User: How does a small protein grip a surface where greasy helical side chains lie among charged ones? The target is a bacterial PIN domain nucleic-acid-binding protein, and the binder is an 82-residue minibinder.

Target: MRRILYDTNVILDVLLERQPHFGASAAALDAVGRGSVEGYVSAHAVTTIAYLLERRLGSARSRKALADLLSKMRVAPVTDAVIRQALNSRINDFEDAVCHAAAVEADVSMIVTRNAADFSKGAVPAVLPEVFRG

Starting binder: DEEEEVREFARMLVRNPDGDFIRSTLKPKRYRRLARRVMRSENNSKLNLKALLYLLAFEIREAEEDDDDDEEEEEEEEEEEE

Predicted complex (target, then binder):
């Protein structure tokens, strides 16, 4: 089964109902829900999502919501090696470089992101949510 | 019963997979109340990722625009209290 890493913004598109991206991002994530792919998020994306959830829902609800989300998705670790690889990356945006390095370390076959062009210098293919076929 | 409510919610989401479903499908107060119960259930492991994300999006939206302190669940008109 293919391992697909979803960029933070793809998940936020759905959580925050961000148009015009909501529909495509939701459809791309639905491959995880159907069980056709293994869905990954990077560890640093998890902390961003946790911050959002805590601000909007409060501590108790946010912790349960995050646990529920992570029961369906795997976390790509962000280790010392991942960070050092990101520092040497040709990917300009450092957060994107970390995301890509985490995808490499987790043996992810594809990254779904709204910034696919930013990943063009990386080894892992990246596609826009509307192009992804799970 | 709570497990049947979770299944009903999941079926509802399958029937309306595209964009604005949250605003159209979850418009009735009854379904919004169901959504909140499902989110707090320890048995919501039966929801797939899409259903979970849609439910969380609904809860976030409710916290931003209005919470349910105005009204219990009898009516939707945002009437003033006393």
């Amino acid at each position: 089964m293919r391992r697909i890493l979803y960029d933070t913004n793809v998940i936020l598109d759905v959580l925050l109902e961000r148009q015009p991206h909501f529909g495509a991002s939701a459809a791309a994530l639905d491959a995880v829900g159907r069980g056709s792919v293994e869905g990954y998020v990077s560890a640093h994306a998890v902390t961003t999502i946790a911050y959002l959830l805590e601000r909007r829902l409060g501590s108790a609800r946010s912790r349960k919501a995050l646990a529920d989300l992570l029961s369906k998705m795997r976390v790509a670790p962000v280790t010392d090696a991942v960070i050092r690889q990101a520092l040497n990356s040709r990917i300009n945006d450092f957060e994107d470089a970390v995301c890509h390095a985490a995808a490499v370390e987790a043996d992810v076959s594809m990254i779904v992101t709204r910034n696919a062009a930013d990943f063009s210098k990386g080894a892992v293919p990246a596609v826009l949510p509307e192009v992804f076929r799970g | 019963d709570e497990e049947e409510e979770v299944r009903e919610f999941a079926r509802m989401l399958v029937r309306n997979p595209d964009g604005d479903f949250i605003r159209s499908t979850l418009k009735p107060k009854r379904y919004r109340r169901l959504a909140r119960r499902v989110m707090r259930s320890e048995n919501n492991s039966k929801l797939n990722l899409k259903a979970l994300l849609y439910l969380l999006a609904f809860e976030i939206r409710e916290a931003e625009e209005d919470d349910d302190d105005d009204e219990e669940e009898e009516e939707e008109e945002e009437e003033e209290e006393e």

Advisor: It has to cover hydrophobic patches while leaving nearby charges a partner or access to water. Every structure and binding outcome here is computed, with none measured. Each trial is compared with the template, the best design so far.

User: Binder I22 and R61 meet target E17, by packing and salt bridge respectively, while binder I60 rests on target L15, R56 and L57. Judge I22W+I60F+R61T: does predicted binding drop?

Advisor: Yes, sharply, and no reliable pose emerges. Added bulk or the missing salt bridge could be responsible.

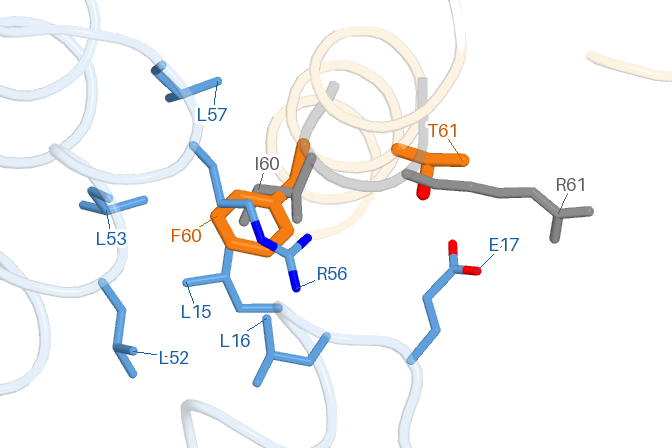
I60F and R61T near target L15, E17, R56 and L57, with old side chains gray, new ones orange and target residues blue. Each close-up shows one of several predicted models, with close polar atoms joined by dashes; only those that persist from model to model count as bonds in the text.

User: Binder L52 lies against target D68. Is L52I+I60V, which also shortens I60, a stronger binder in the model?

Advisor: No, it binds about as well, so the template stays. I52 adds target K72, while V60 keeps only target R56. The gain and loss may offset each other.

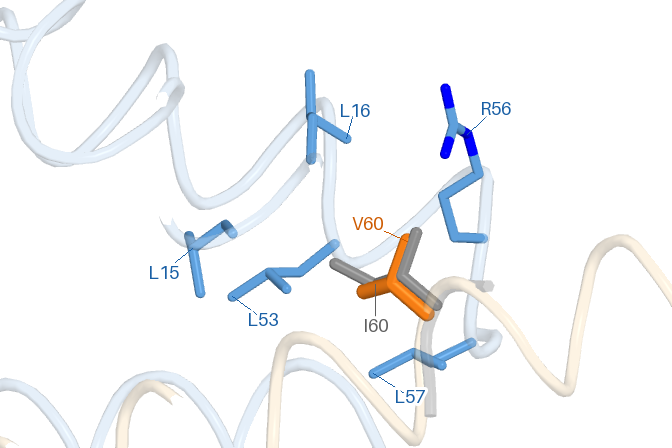
I60V beside target L15, R56 and L57.

User: Binder N44 hydrogen-bonds to target D68, K50 packs against target D30, and E64 pairs with target R56. What is your best estimate for N44T+K50T+E64D?

Advisor: It greatly strengthens predicted binding and becomes the template. T44 hydrogen-bonds to target K64 and D68, T50 to target D30, and D64 keeps the salt bridge. Binder M39 and N48 gain hydrogen bonds to target K64 and G33. Short polar side chains may form these links with less flexibility to lose, though no replacement can be credited alone.

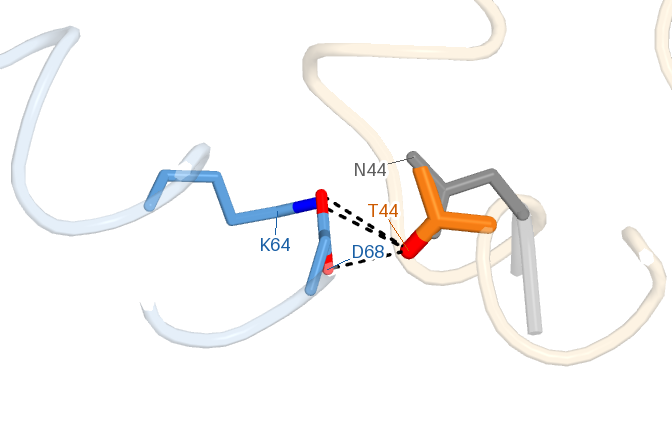
N44T with target K64 and D68.

User: Binder L56 touches target L15 and A65, and E59 touches target L57 and salt-bridges target R61. Judge L56I+E59L: does modelled binding fall?

Advisor: No, it climbs, and both replacements are carried forward. I56 keeps the same partners, and L59 packs against target L57 without the salt bridge. Binder R40 also stops crowding the like-charged target R61, which may help.

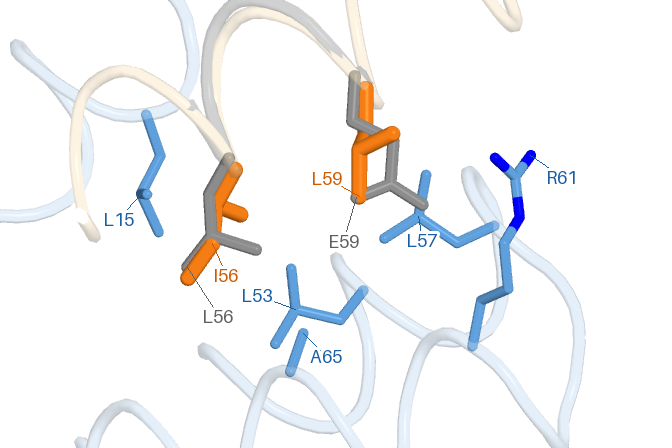
L56I and E59L among target L15, L57, R61 and A65.

User: Binder T25 and N43, both in helices, make no lasting target contact. Is T25L+N43L predicted to bind more strongly?

Advisor: Yes, more strongly, giving a new template. Neither leucine contacts the target steadily, but binder L53 and I56 now reach target L69, while L52 loses it and L59 slips from target L57. Leucine favors helices, so the effect may be indirect.

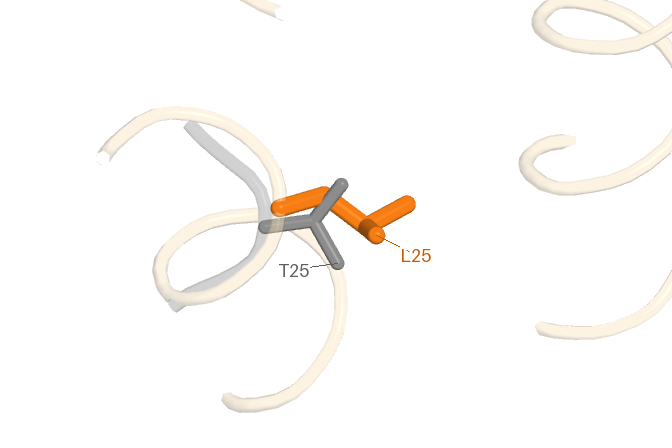
T25L, with no target residue close enough to draw.

User: Binder V14 and G19 also lack steady target contacts. Would you estimate that V14T+G19A strengthens, weakens or preserves binding?

Advisor: Weakens, by this estimate. Neither new residue engages the target, yet binder L53 and I56 lose target L69. A shift within the binder is possible.

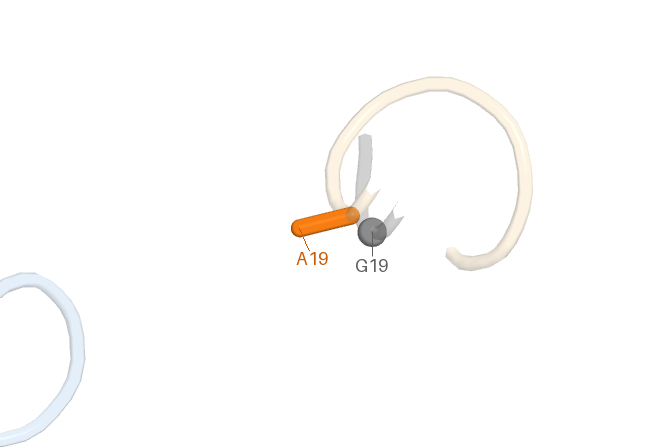
G19A, with no target residue nearby.

User: Binder E72 has no regular target partner either. Judge G19A+E72M: does computed binding drop?

Advisor: Yes, it drops. Both positions stay unengaged, and the same contacts with target L69 disappear. That casts suspicion on the shared G19A, although it is never tested alone.

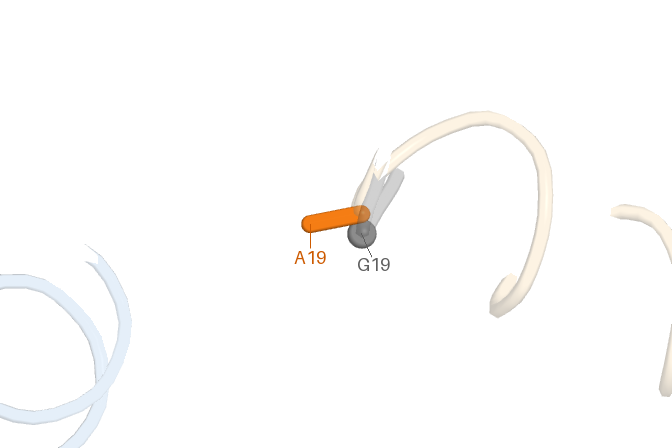
G19A, again with no target residue in range.

User: Binder L59 only grazes target L57 and R61, and binder R61 pairs with target E17. Is L59Y+R61E a stronger binder in the model?

Advisor: No, it's weaker. Y59 packs against both target residues, but E61 puts a negative charge beside target E17. Repulsion there, together with lost packing on target L69, probably outweighs the gain.

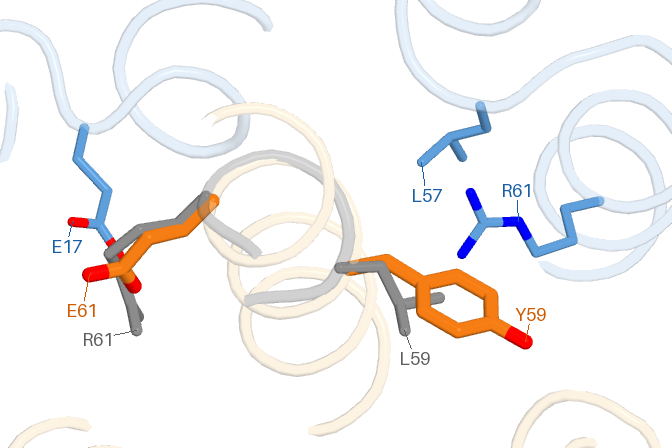
L59Y and R61E with target E17, L57 and R61.

User: Binder S41 makes a backbone hydrogen bond to target K64, and A57 sits against target L15 and E17. What is your estimate for S41R+A57Y+R61H, which also replaces that E17 partner?

Advisor: Predicted binding weakens greatly. Y57 adds target L16 and a hydrogen bond to target E17, but R41 and H61 hold no steady contact, and binder T44 loses its bond to target K64. The extra packing apparently cannot repay those polar losses.

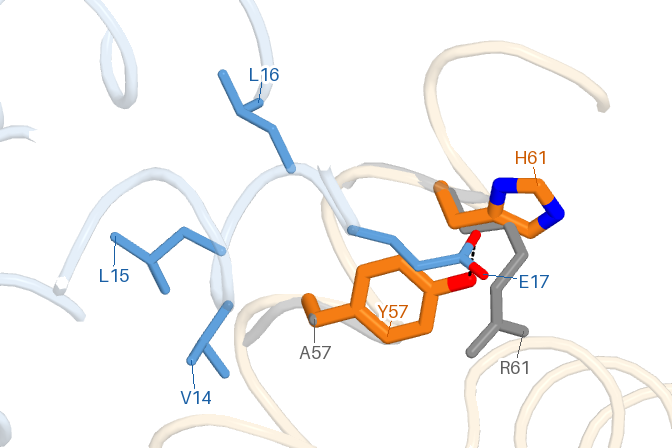
A57Y and R61H near target V14, L15, L16 and E17.

User: Binder I56 covers target L15, A65 and L69, while L59 brushes target L57 and R61. Judge I56R+L59K: does predicted binding fall?

Advisor: Yes, steeply, leaving no trustworthy pose. Arginine would bring charge into a greasy patch, and lysine would approach the positive target R61. Either could be costly.

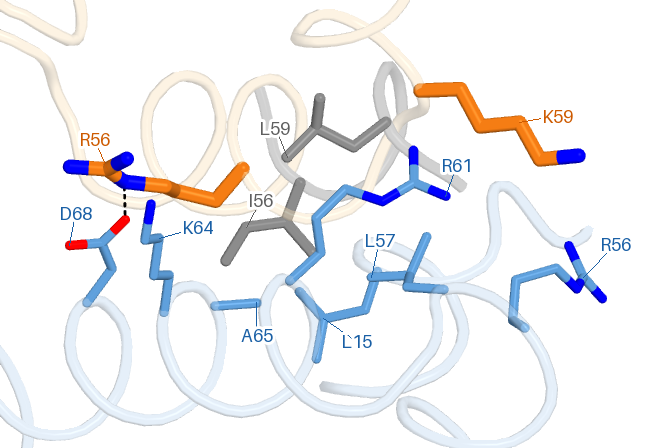
I56R and L59K amid target L15, L57, R61 and A65.

User: Binder M39 bonds to target K64 through its backbone, T44 to target K64 and D68, and D64 pairs with target R56. Is M39E+T44Q+D64W expected to bind more strongly?

Advisor: No, far more weakly. E39 gains a salt bridge to target R61, but Q44 bonds only to target D68, and W64 merely packs against target R56. Binder S41 also releases target K64. Dismantling the network around that lysine is a plausible cause.

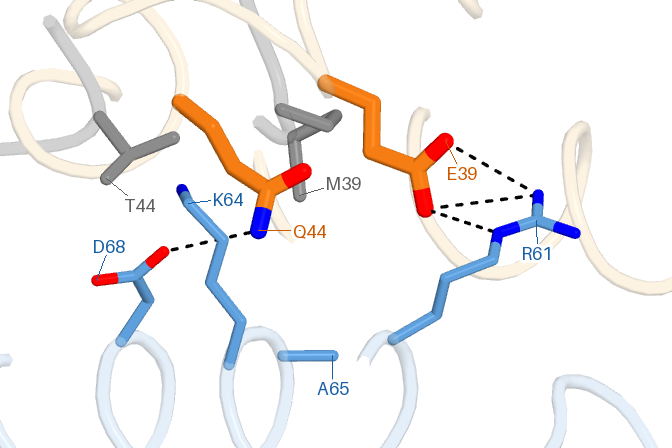
T44Q and M39E by target R61, K64 and D68.

User: Binder L47 makes a backbone bond to target K72, and L49 nestles against target V32, K72 and M73. With T44 also replaced, what is your estimate for T44I+L47I+L49E?

Advisor: Much weaker predicted binding, with no dependable pose. Isoleucine lacks the hydroxyl of T44, and glutamate at 49 would bury a charge among largely hydrophobic neighbors. Their separate effects are unknown.

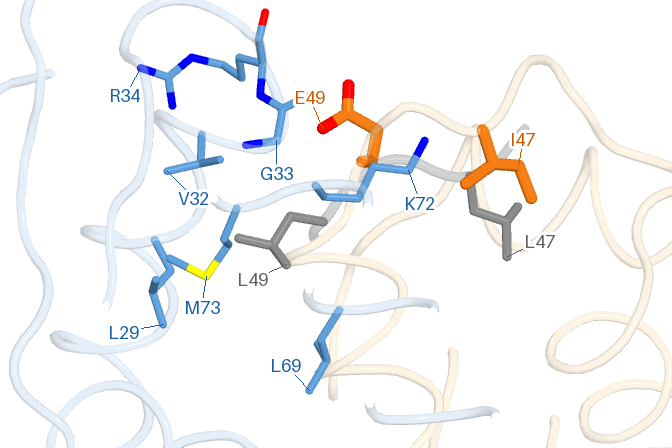
L49E and L47I, overlaid on the template's pose, near target V32, K72 and M73.

User: Binder R23 pairs with target E17 and leans on target F22. Judge R23V+S41L+L49V, which also alters the K64 partner S41 and the packing residue L49: does modelled binding drop?

Advisor: Yes, heavily. L41 keeps the backbone bond and V49 keeps its neighbors, but V23 disengages and binder L53 loses target L29. Losing the arginine's pairing may matter, as may looser packing around the smaller valine at 49.

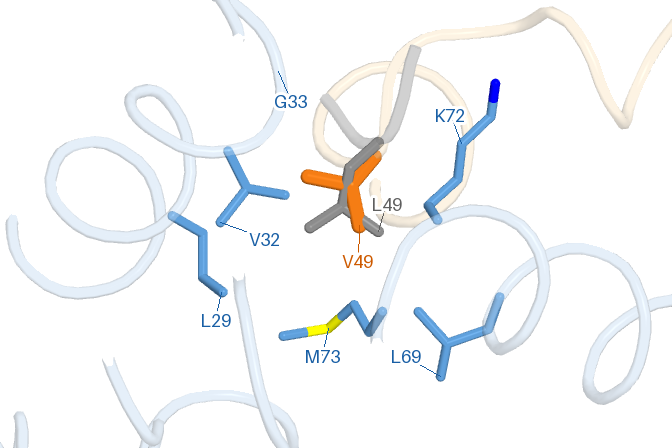
L49V against target V32, K72 and M73.

User: Binder R40 scarcely reaches target K64, while R23 and A57 both meet target E17. Is R23F+R40W+A57V a stronger binder by prediction?

Advisor: No, much weaker. W40 packs against target R61 and K64, and V57 adds target V14, but F23 hardly reaches target E17 and binder L53 loses target L15. The salt bridge is gone again, and valine may crowd the helix face.

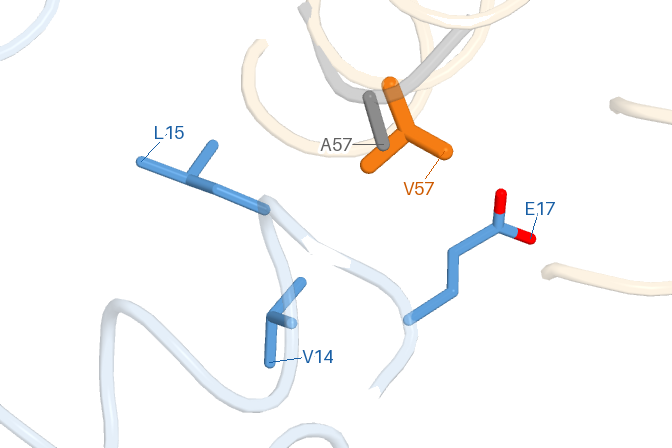
A57V beside target V14, L15 and E17.

User: Binder S45 makes a backbone bond to target K72, and binder E72 has no steady contact. What is your estimate for S45A+E72M?

Advisor: Binding is roughly preserved, by this estimate, and the template stays. A45 keeps the bond, which needs no serine hydroxyl. M72 remains unengaged, and its apparent harmlessness adds to the suspicion on G19A.

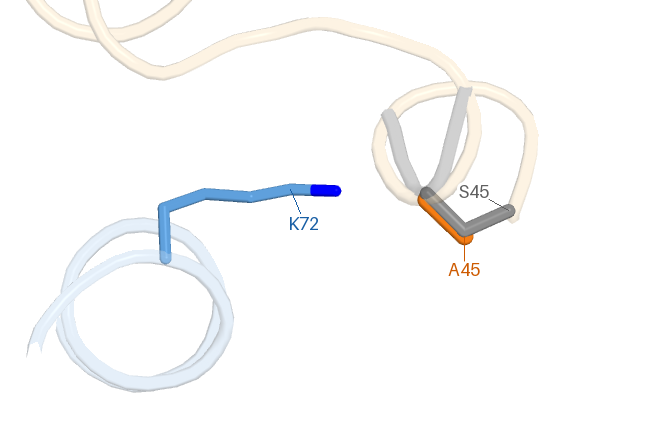
S45A next to target K72.

User: Binder T44 links target K64 and D68, and N48 bonds to the backbone of target G33. Judge T44R+N48Y: does computed binding drop?

Advisor: Yes, by a lot. R44 salt-bridges target D68, but the bonds from binder positions 39, 41 and 44 to target K64 vanish, and Y48 only packs against target G33. A long positive side chain may displace that lysine.

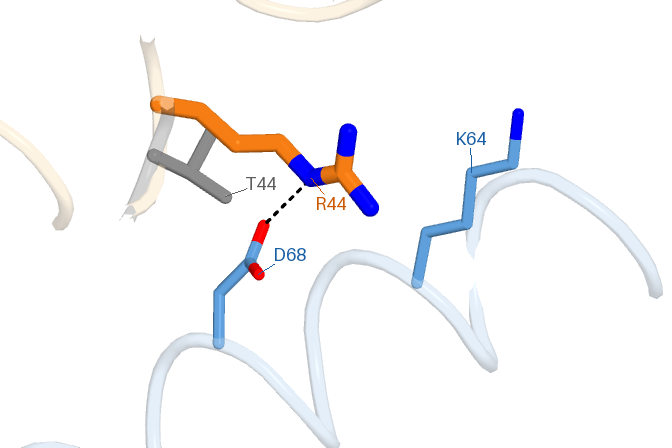
T44R with target K64 and D68.

User: Which design comes out best overall?

Advisor: The template carrying T25L+N43L+N44T+K50T+L56I+E59L+E64D. It is predicted to bind far better than the start, with a confidently modelled interface.

Final binder: DEEEEVREFARMLVRNPDGDFIRSLLKPKRYRRLARRVMRSELTSKLNLTALLYLIAFLIREADEDDDDDEEEEEEEEEEEE

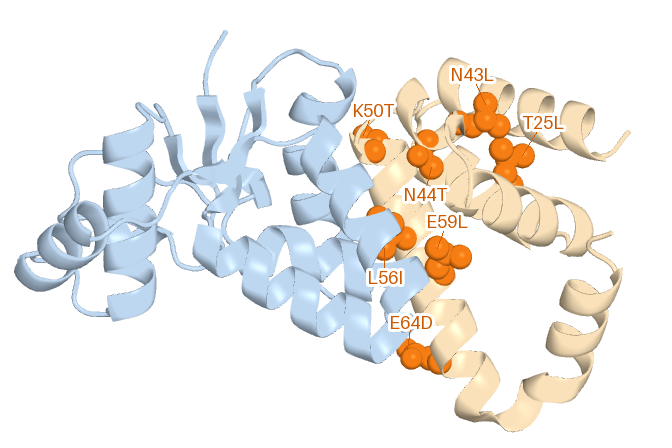
The final complex, with the target pale blue, the binder pale orange and changed side chains as orange spheres.

User: What does this target want from a binder?

Advisor: The predictions favor a hydrophobic helix face, with binder L49, L53, I56 and I60 covering target V32, L29, L69, L15 and L57, Y54 against target F22, and a small alanine at 57. Around it they favor short polar side chains: binder T44 for target K64 and D68, N48 for target G33, T50 for target D30, and D64 for target R56. Binder R23 and R61 supply positive charge for target E17, while backbone bonds from binder 39, 41, 45 and 47 hold target K64 and K72.

They disfavor charge at binder 49 or 56, losing either arginine beside target E17, and trading hydrogen bonds for bulk. Away from the interface, they lean toward leucines at binder 25 and 43 and glycine at 19. Because replacements come in groups, each single-position preference remains an inference.